An antibody Fv against a YdaS family helix-turn-helix protein

The starting design is an antibody Fv that sits across helices and adjoining loops of its target, a YdaS family helix-turn-helix protein from Terasakiella. All structures and binding outcomes here are computed, and none has been tested by experiment. Residues are numbered sequentially along each chain.

Target: MNDHLKEQAQQALKKALEPRGMKAAVSRAVGITIAAVSKWPVCPDEHVATVENVTGVSRQVLRPDLAEIFGKPPSAAE

Starting design: VH: QVQLQQSGAELVRAGSSVKMSCKASGYTFTNYLMNWVKQRPGQGLEWIGYINPDNGVTSYNEKFKGKTTLTVDRSSSTAYMQLRSLTSEDAAVYFCAREALGIALILGGPMDSWGQGTTLTVSS VL: DIQMTQTTSSLSASLGDRVTISCRASQDVDVDLNWYQQKPDGTVKLLIYYEDRLASGVPSRFSGSGSGTDYSLTISNLEHEDIATYFCQQEYGISATFGGGTKLEIK

Here is the predicted structure of the unmutated complex.
Amino acid sequence: MNDHLKEQAQQALKKALEPRGMKAAVSRAVGITIAAVSKWPVCPDEHVATVENVTGVSRQVLRPDLAEIFGKPPSAAE
Amino acid sequence: QVQLQQSGAELVRAGSSVKMSCKASGYTFTNYLMNWVKQRPGQGLEWIGYINPDNGVTSYNEKFKGKTTLTVDRSSSTAYMQLRSLTSEDAAVYFCAREALGIALILGGPMDSWGQGTTLTVSS
Amino acid sequence: DIQMTQTTSSLSASLGDRVTISCRASQDVDVDLNWYQQKPDGTVKLLIYYEDRLASGVPSRFSGSGSGTDYSLTISNLEHEDIATYFCQQEYGISATFGGGTKLEIK
């Protein structure tokens, strides 16, 4: 993920969690502590659908880096 | 309108299991957590746990781990609670209650809709 | 788990009175504190959420206050319909524990 996309993802998550009670709602929806949610640098891959549903912020906004690599196969060298 | 319709009263033998249901209507089932609450006669409300119908995540009150299993059927918008190894201590009324999260919370608050309760009686 | 304590299990009051029901959490719940009413017929409804916000359709004679670990529900101008048991509840984190309840009777 390039630094620009990483900053976008970080800011998108920060904005998504800003409303009162939103961190608690995400915490309960994914089954982890508020402290753990607060430490996320970006929305984790495995939780993007849930965070989208709870916050109303689309997955393409939460993780613009993943939208860019959709449809690409993993590298053959790996 | 939002409704949570719970299954009918149960009379079950000690040592066996029971599965009760909570059918949701009038809202998007996967946008709300489903909580279960126990109330023994003359006692207060005791939180059992919740399930997130969207992803299957559960959280249980420690007292109910091993006693209780929460599941959902998304196609019928129905939540289920199974209680195993029944004893007289399990005789109670059991409520389901949806919990608003995130943007839905703005409209109604947390456990804003409750089922009518299911009475469980346990026979020897 | 966060424990919720309502030390007063029952109250008697007269019509028109003002009563306050207390609730204490075992740790700071950051105003993630709700109040529920259970009528004698067993039906439960939400009254207050986020410490002081009235749920839809709840009369303004109900109010909530508090912070940290100490919270209160106040009912002004008591009416017959207020005969009920009142429960506090926290939803901080992944649990949703209730207080033991306070039964309100009108004498």
């Amino acid at each position: 993920m390039n630094d620009h996309l990483k900053e976008q993802a970080q800011q998108a998550l920060k904005k998504a969690l800003e409303p009162r009670g939103m961190k608690a709602a995400v915490s309960r929806a994914v089954g982890i502590t508020i402290a753990a949610v607060s430490k996320w640098p970006v929305c984790p891959d495995e939780h993007v659908a849930t965070v989208e549903n709870v916050t109303g912020v689309s997955r393409q906004v939460l993780r613009p880096d993943l939208a860019e690599i959709f449809g690409k196969p993993p590298s053959a060298a790996e | 309108q939002v409704q949570l319709q719970q299954s009918g009263a149960e009379l079950v033998r000690a040592g066996s299991s029971v599965k009760m249901s909570c059918k949701a209507s009038g809202y998007t089932f996967t946008n709300y957590l489903m909580n279960w609450v126990k109330q023994r006669p003359g006692q207060g409300l005791e939180w059992i746990g919740y399930i997130n119908p969207d992803n299957g995540v559960t959280s249980y009150n420690e007292k109910f781990k091993g006693k209780t299993t929460l599941t959902v059927d998304r196609s019928s918008s129905t939540a289920y609670m199974q209680l195993r190894s029944l004893t007289s201590e399990d005789a109670a009324v059991y409520f389901c209650a949806r919990e608003a999260l995130g943007i839905a919370l703005i409209l109604g608050g947390p456990m804003d809709s409750w089922g009518q309760g299911t009475t469980l009686t346990v026979s020897s | 788990d966060i424990q919720m304590t309502q030390t007063t299990s029952s109250l008697s009051a007269s019509l028109g009175d003002r009563v306050t029901i207390s609730c204490r959490a075992s740790q700071d719940v950051d105003v993630d504190l709700n109040w529920y009413q259970q009528k004698p017929d067993g039906t439960v409804k939400l009254l207050i959420y986020y410490e002081d916000r009235l749920a839809s359709g709840v009369p303004s004679r109900f109010s909530g206050s508090g912070s940290g670990t100490d919270y209160s529900l106040t009912i002004s101008n008591l009416e017959h319909e207020d005969i009920a048991t009142y429960f506090c509840q926290q939803e901080y984190g992944i649990s949703a524990t209730f207080g033991g309840g306070t039964k309100l009777e009108i004498k």

Both chains converge on target R28. Heavy E99 forms a salt bridge with it, heavy L33 and Y50 pack against it, and heavy Y50, light G93 and light S95 make hydrogen bonds to it. Heavy N52 and N55 bond to the backbone of target A29, while heavy L101 rests on target A25, A29 and V54. The light chain also reaches target R20, I32 and I34. Each candidate is built from the best design so far, the incumbent, and compared with it.

The first candidate carries heavy L33->M/D54->E, and predicted binding is greatly reduced. Heavy L33 packs against target R28 in the incumbent, whereas heavy D54 only grazes target N53. Both replacements are longer and more flexible, but the variant has no reliable pose to show which matters.

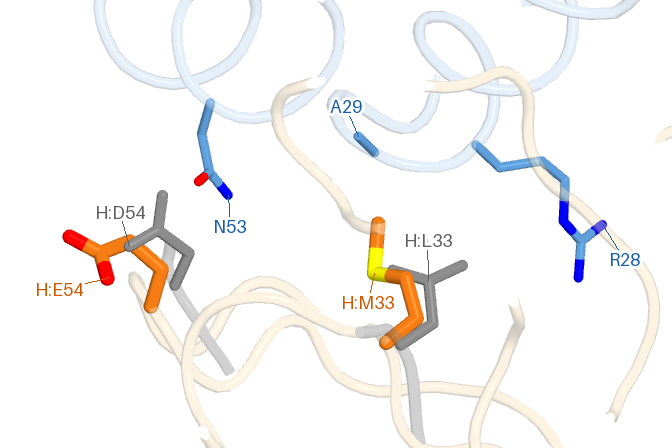
Heavy L33->M/D54->E near target R28, A29 and N53, with old side chains gray, new ones orange and target residues blue. Only one of the repeated predictions is pictured each time, with dashes for its possible hydrogen bonds; the description keeps to bonds found in a majority of the models.

With heavy N52->G/E99->Y, computed binding goes down sharply, and no dependable complex emerges. Glycine lacks the amide that bonds to the backbone of target A29, and tyrosine lacks the charge that pairs with target R28. Either loss could be responsible.

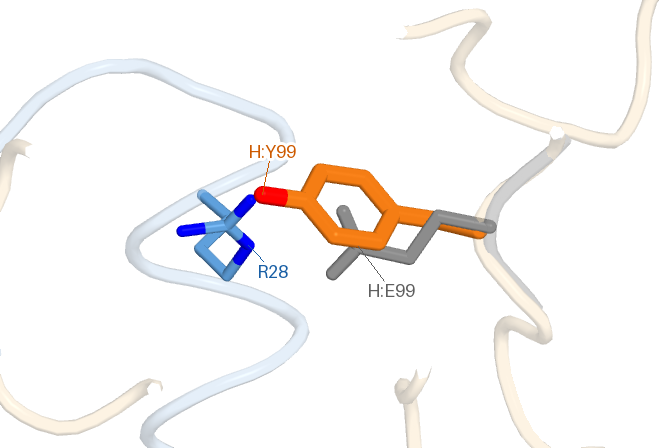
Heavy E99->Y beside target R28.

Heavy L101->I with light V31->I/E91->S is predicted to boost binding. Heavy I101 only brushes target A25, A29 and V54, where leucine packs against them. Light I31 keeps the contact with target R20, and light S91, like the glutamate, lies at the fringe of target R28. These contacts do not explain the gain, but all three substitutions enter the incumbent.

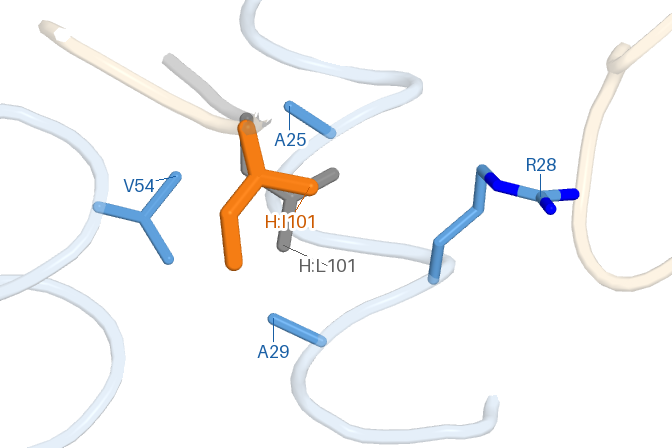
Heavy L101->I with target A25, R28, A29 and V54.

For heavy L33->F/T58->I, predicted affinity decreases steeply. In the incumbent, heavy L33 now makes only glancing contact with target R28, and heavy T58 has no steady partner on the target. The variant's placement is uncertain, so the effects of the larger ring and the lost hydroxyl cannot be separated.

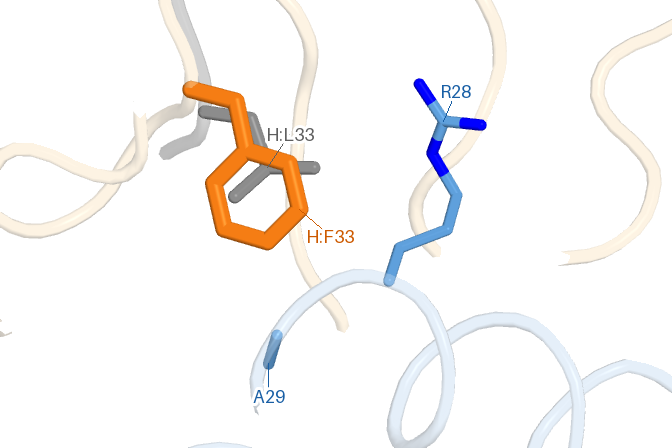
Heavy L33->F next to target R28 and A29.

Next comes heavy T30->S/Y50->N/I101->V, whose predicted binding is much weaker. Heavy T30 makes no lasting target contact and heavy I101 makes little, but heavy Y50 both packs on target R28 and bonds to its backbone. The short asparagine probably cannot do both jobs, although without a credible pose this remains an inference.

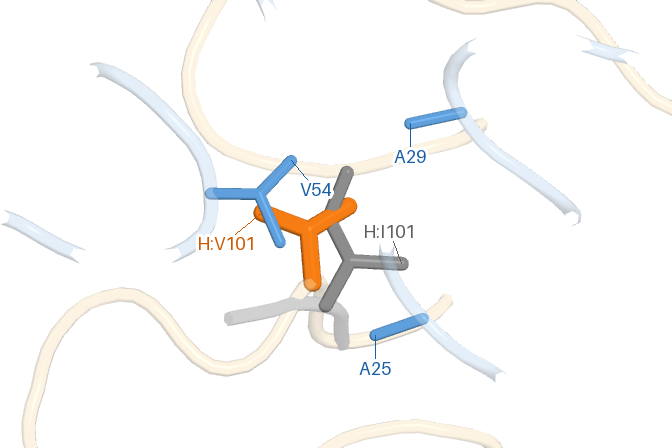
Heavy I101->V facing target A25, A29 and V54.

When the substitutions are heavy L33->F/G109->P, predicted binding is improved. Phenylalanine packs on target R28 and A29, offering a broad face where leucine hardly reaches. Heavy position 109 stays clear of the target, though proline may stiffen the loop. Elsewhere, light D30 gains a salt bridge to target R20 and light Y92 packs on target A24, while light Y50 leaves target G21. Both substitutions are kept. Since heavy F33 also appears in the poorly performing pair with heavy T58->I, its value cannot be judged apart from its companions.

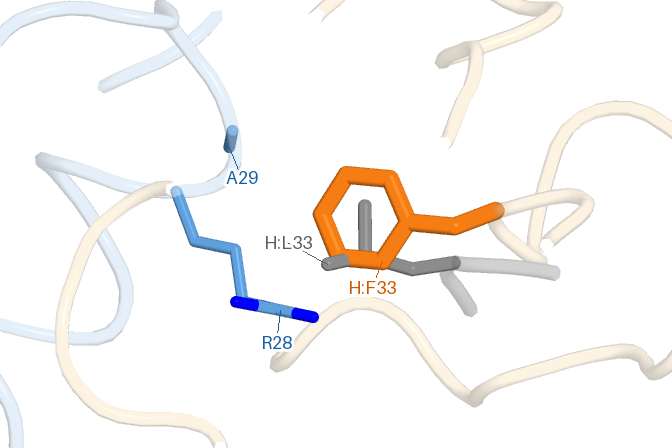
Heavy L33->F with target R28 and A29.

The single substitution heavy L107->T is predicted to diminish binding severely. Leucine lies against target G21, where the absence of a side chain lets a nonpolar group approach the backbone. Threonine is shorter and more polar and probably covers this spot poorly; the variant finds no convincing pose.

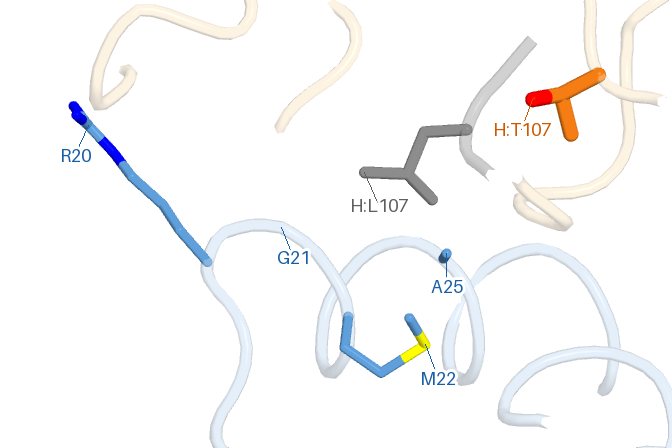
Heavy L107->T near target R20, G21, M22 and A25.

Light E51->M/G93->D/I94->L makes predicted binding far weaker, leaving the complex poorly defined. In the incumbent, light E51 skims target R20, light G93 bonds through its backbone to target R28, and light I94 packs on target G31 and I32. Aspartate might crowd the glycine's site or alter its backbone shape, but the three changes are confounded.

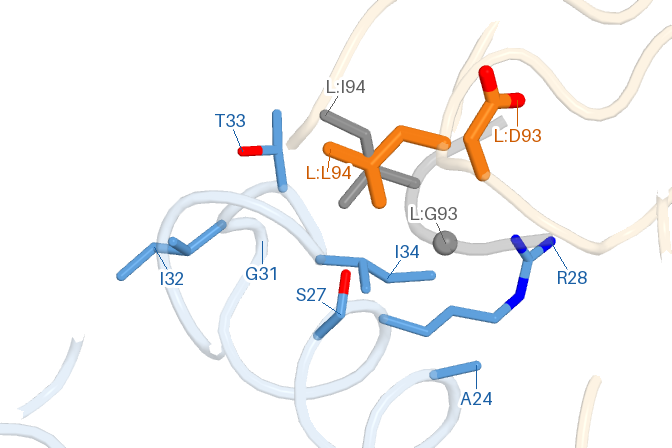
Light G93->D/I94->L among target R28, G31, I32 and I34.

With heavy G56->L, predicted affinity increases. Neither residue contacts the target steadily, so direct contacts offer no explanation. An effect on the shape of the surrounding CDR-H2 loop is possible. The leucine is carried forward.

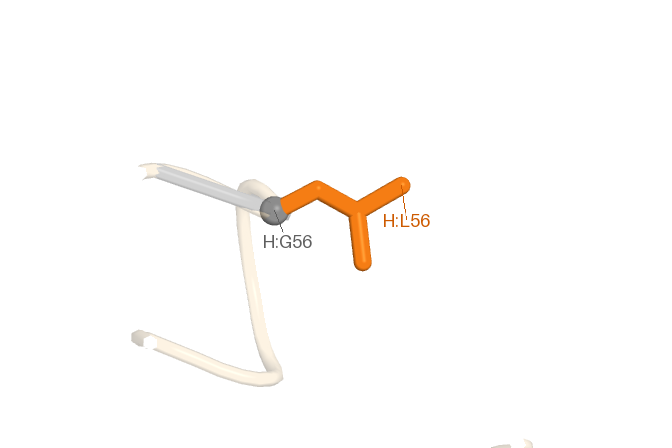
Heavy G56->L, with no target residue close enough to be drawn.

Heavy F33->I/E99->S with light G93->N brings a large drop in computed binding. All three positions engage target R28 in the incumbent. The candidate gives up the aromatic face and the salt bridge and adds a side chain at the hydrogen-bonding glycine. No trustworthy pose remains, plausibly because the arginine's pocket is disturbed on several sides.

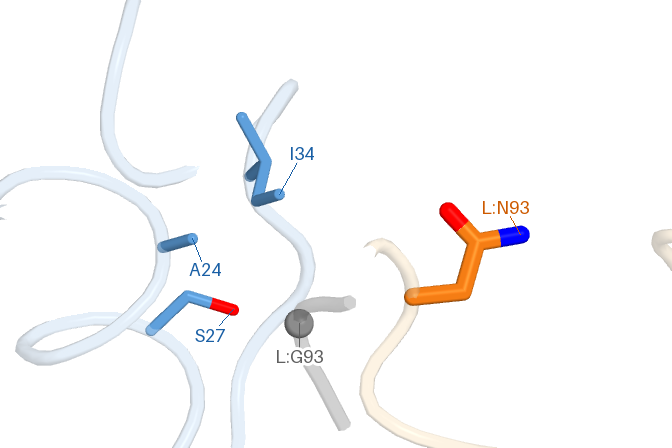
Light G93->N near target A24, S27 and I34.

For heavy L107->T with light A96->G, predicted binding is again greatly reduced, with no settled pose. Light A96 is marginal to target R28. The threonine replaces the leucine covering target G21, and its earlier result alone suggests that it suffices to explain this one.

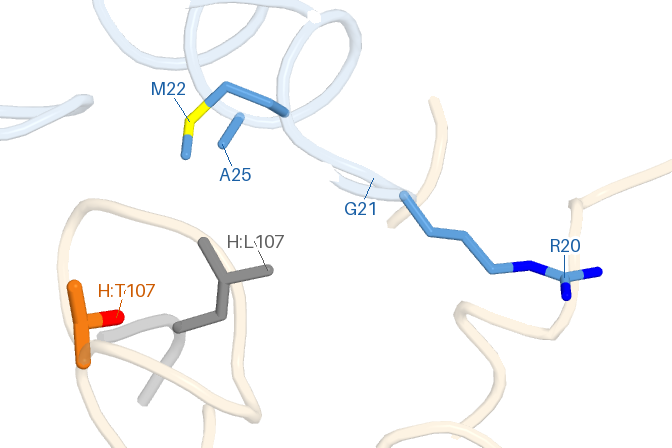
Heavy L107->T alongside target R20, G21, M22 and A25.

Heavy Y50->L/L107->P is combined with light G93->D, and computed binding goes far down. Leucine has no hydroxyl to bond to the backbone of target R28, proline offers less reach toward target G21, and aspartate replaces the glycine that bonds to target R28. The pose is too uncertain to apportion the loss.

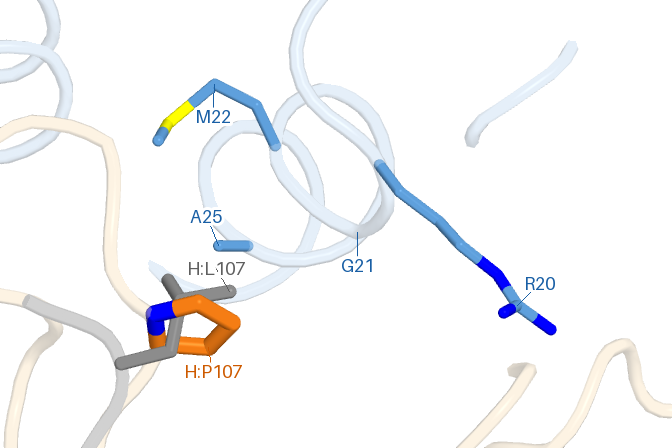
Heavy L107->P close to target R20, G21, M22 and A25.

Heavy A100->G with light I94->L leaves predicted binding essentially unchanged. Heavy position 100 has no steady target contact either way, and light L94 covers target G31, I32 and T33 as isoleucine does. Light D30 gains a hydrogen bond to the backbone of target G21, while heavy L105 loses its packing on target P19 and M22 and its backbone bond to target V54. These shifts may offset each other, and the incumbent stays.

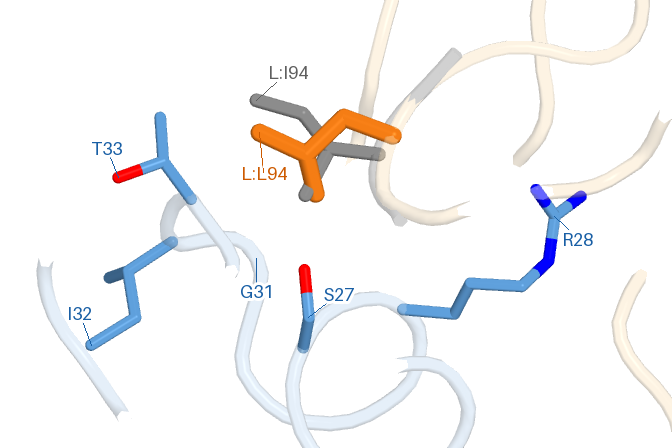
Light I94->L with target G31, I32 and T33.

Under heavy L105->Y with light I31->L/S95->F, predicted affinity decreases. Heavy L105 packs on target P19, M22 and T55 and bonds backbone to backbone with target V54; tyrosine retains only the proline contact. Light L31 keeps target R20 but loses G21, and light F95 forfeits the backbone bond to target R28. Heavy E99, A104 and L107 also lose contacts, suggesting that the new side chains together unsettle the fit.

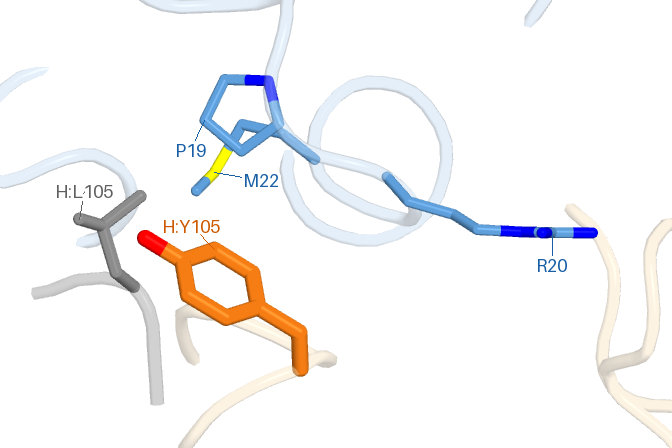
Heavy L105->Y by target P19, R20 and M22.

Heavy A104->N with light I31->F is predicted to diminish binding. Alanine makes backbone hydrogen bonds with target N53 and V54, whereas asparagine keeps only the latter, and neighbouring heavy L105 loses its own bond to target V54. Light F31 touches target R20 but no longer G21. Either larger side chain may interfere with a close approach to the target backbone.

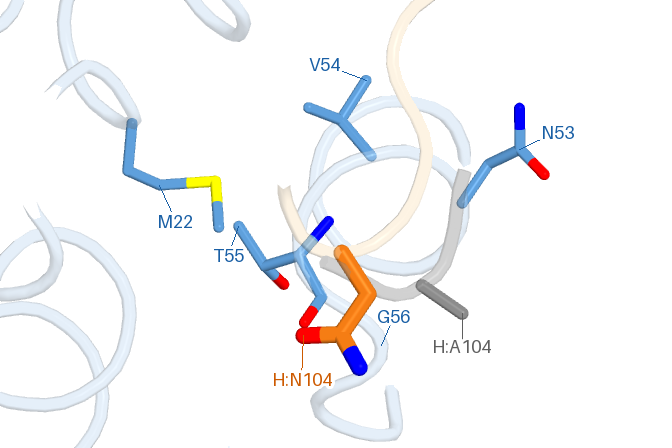
Heavy A104->N near target M22, N53, V54 and T55.

With light I94->L alone, computed binding stays about level. Both isomers pack on target G31, I32 and T33, so this patch seems indifferent to where the side chain branches. The loss with light E51->M/G93->D/I94->L therefore probably comes from the other substitutions. The incumbent retains isoleucine.

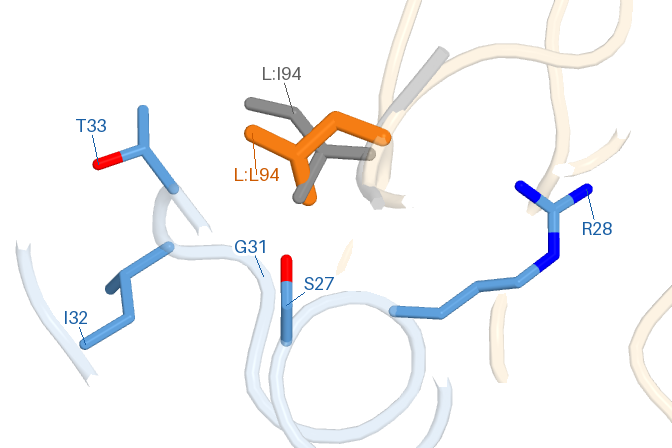
Light I94->L beside target R28, G31, I32 and T33.

The best design overall carries heavy L33->F/G56->L/L101->I/G109->P and light V31->I/E91->S. Its predicted binding is much stronger than that of the start, although its modelled interface is only moderately certain.

Final design: VH: QVQLQQSGAELVRAGSSVKMSCKASGYTFTNYFMNWVKQRPGQGLEWIGYINPDNLVTSYNEKFKGKTTLTVDRSSSTAYMQLRSLTSEDAAVYFCAREAIGIALILGPPMDSWGQGTTLTVSS VL: DIQMTQTTSSLSASLGDRVTISCRASQDVDIDLNWYQQKPDGTVKLLIYYEDRLASGVPSRFSGSGSGTDYSLTISNLEHEDIATYFCQQSYGISATFGGGTKLEIK

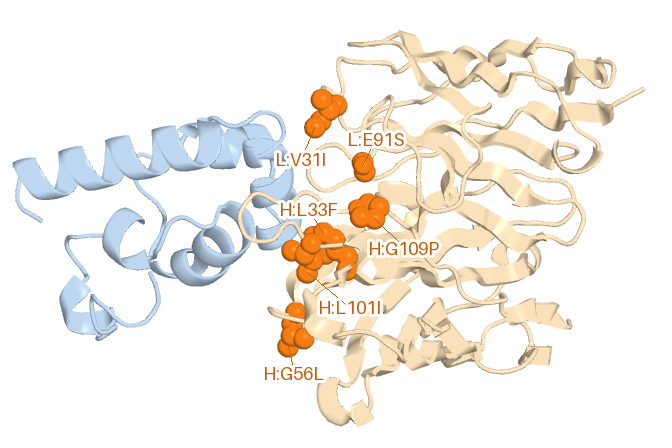
The final complex, with the target pale blue, the binder pale orange and side chains that differ from the start as orange spheres.

The predictions favor a binder that encloses target R28, with an acid at heavy 99, aromatic rings at heavy 33 and 50, and backbone hydrogen bonds from light S91, G93 and S95. Heavy N52 and N55 supply amides for the backbone of target A29. On the flank, target R20 pairs with light D30 and E51, and target G21 is covered by light I31 and heavy L107. A small heavy A104 and an aliphatic heavy L105 accompany backbone pairing with target N53 and V54. Light 94 accepts isoleucine or leucine, and leucine at heavy 56 helps predicted binding without steady target contact.

The clearest change to avoid is threonine at heavy 107. On the weaker evidence of combined substitutions, the predictions also disfavor removing the acid at heavy 99 or the tyrosine at heavy 50, adding a side chain at light 93, and placing bulkier residues at heavy 104 and 105 or light 31 and 95.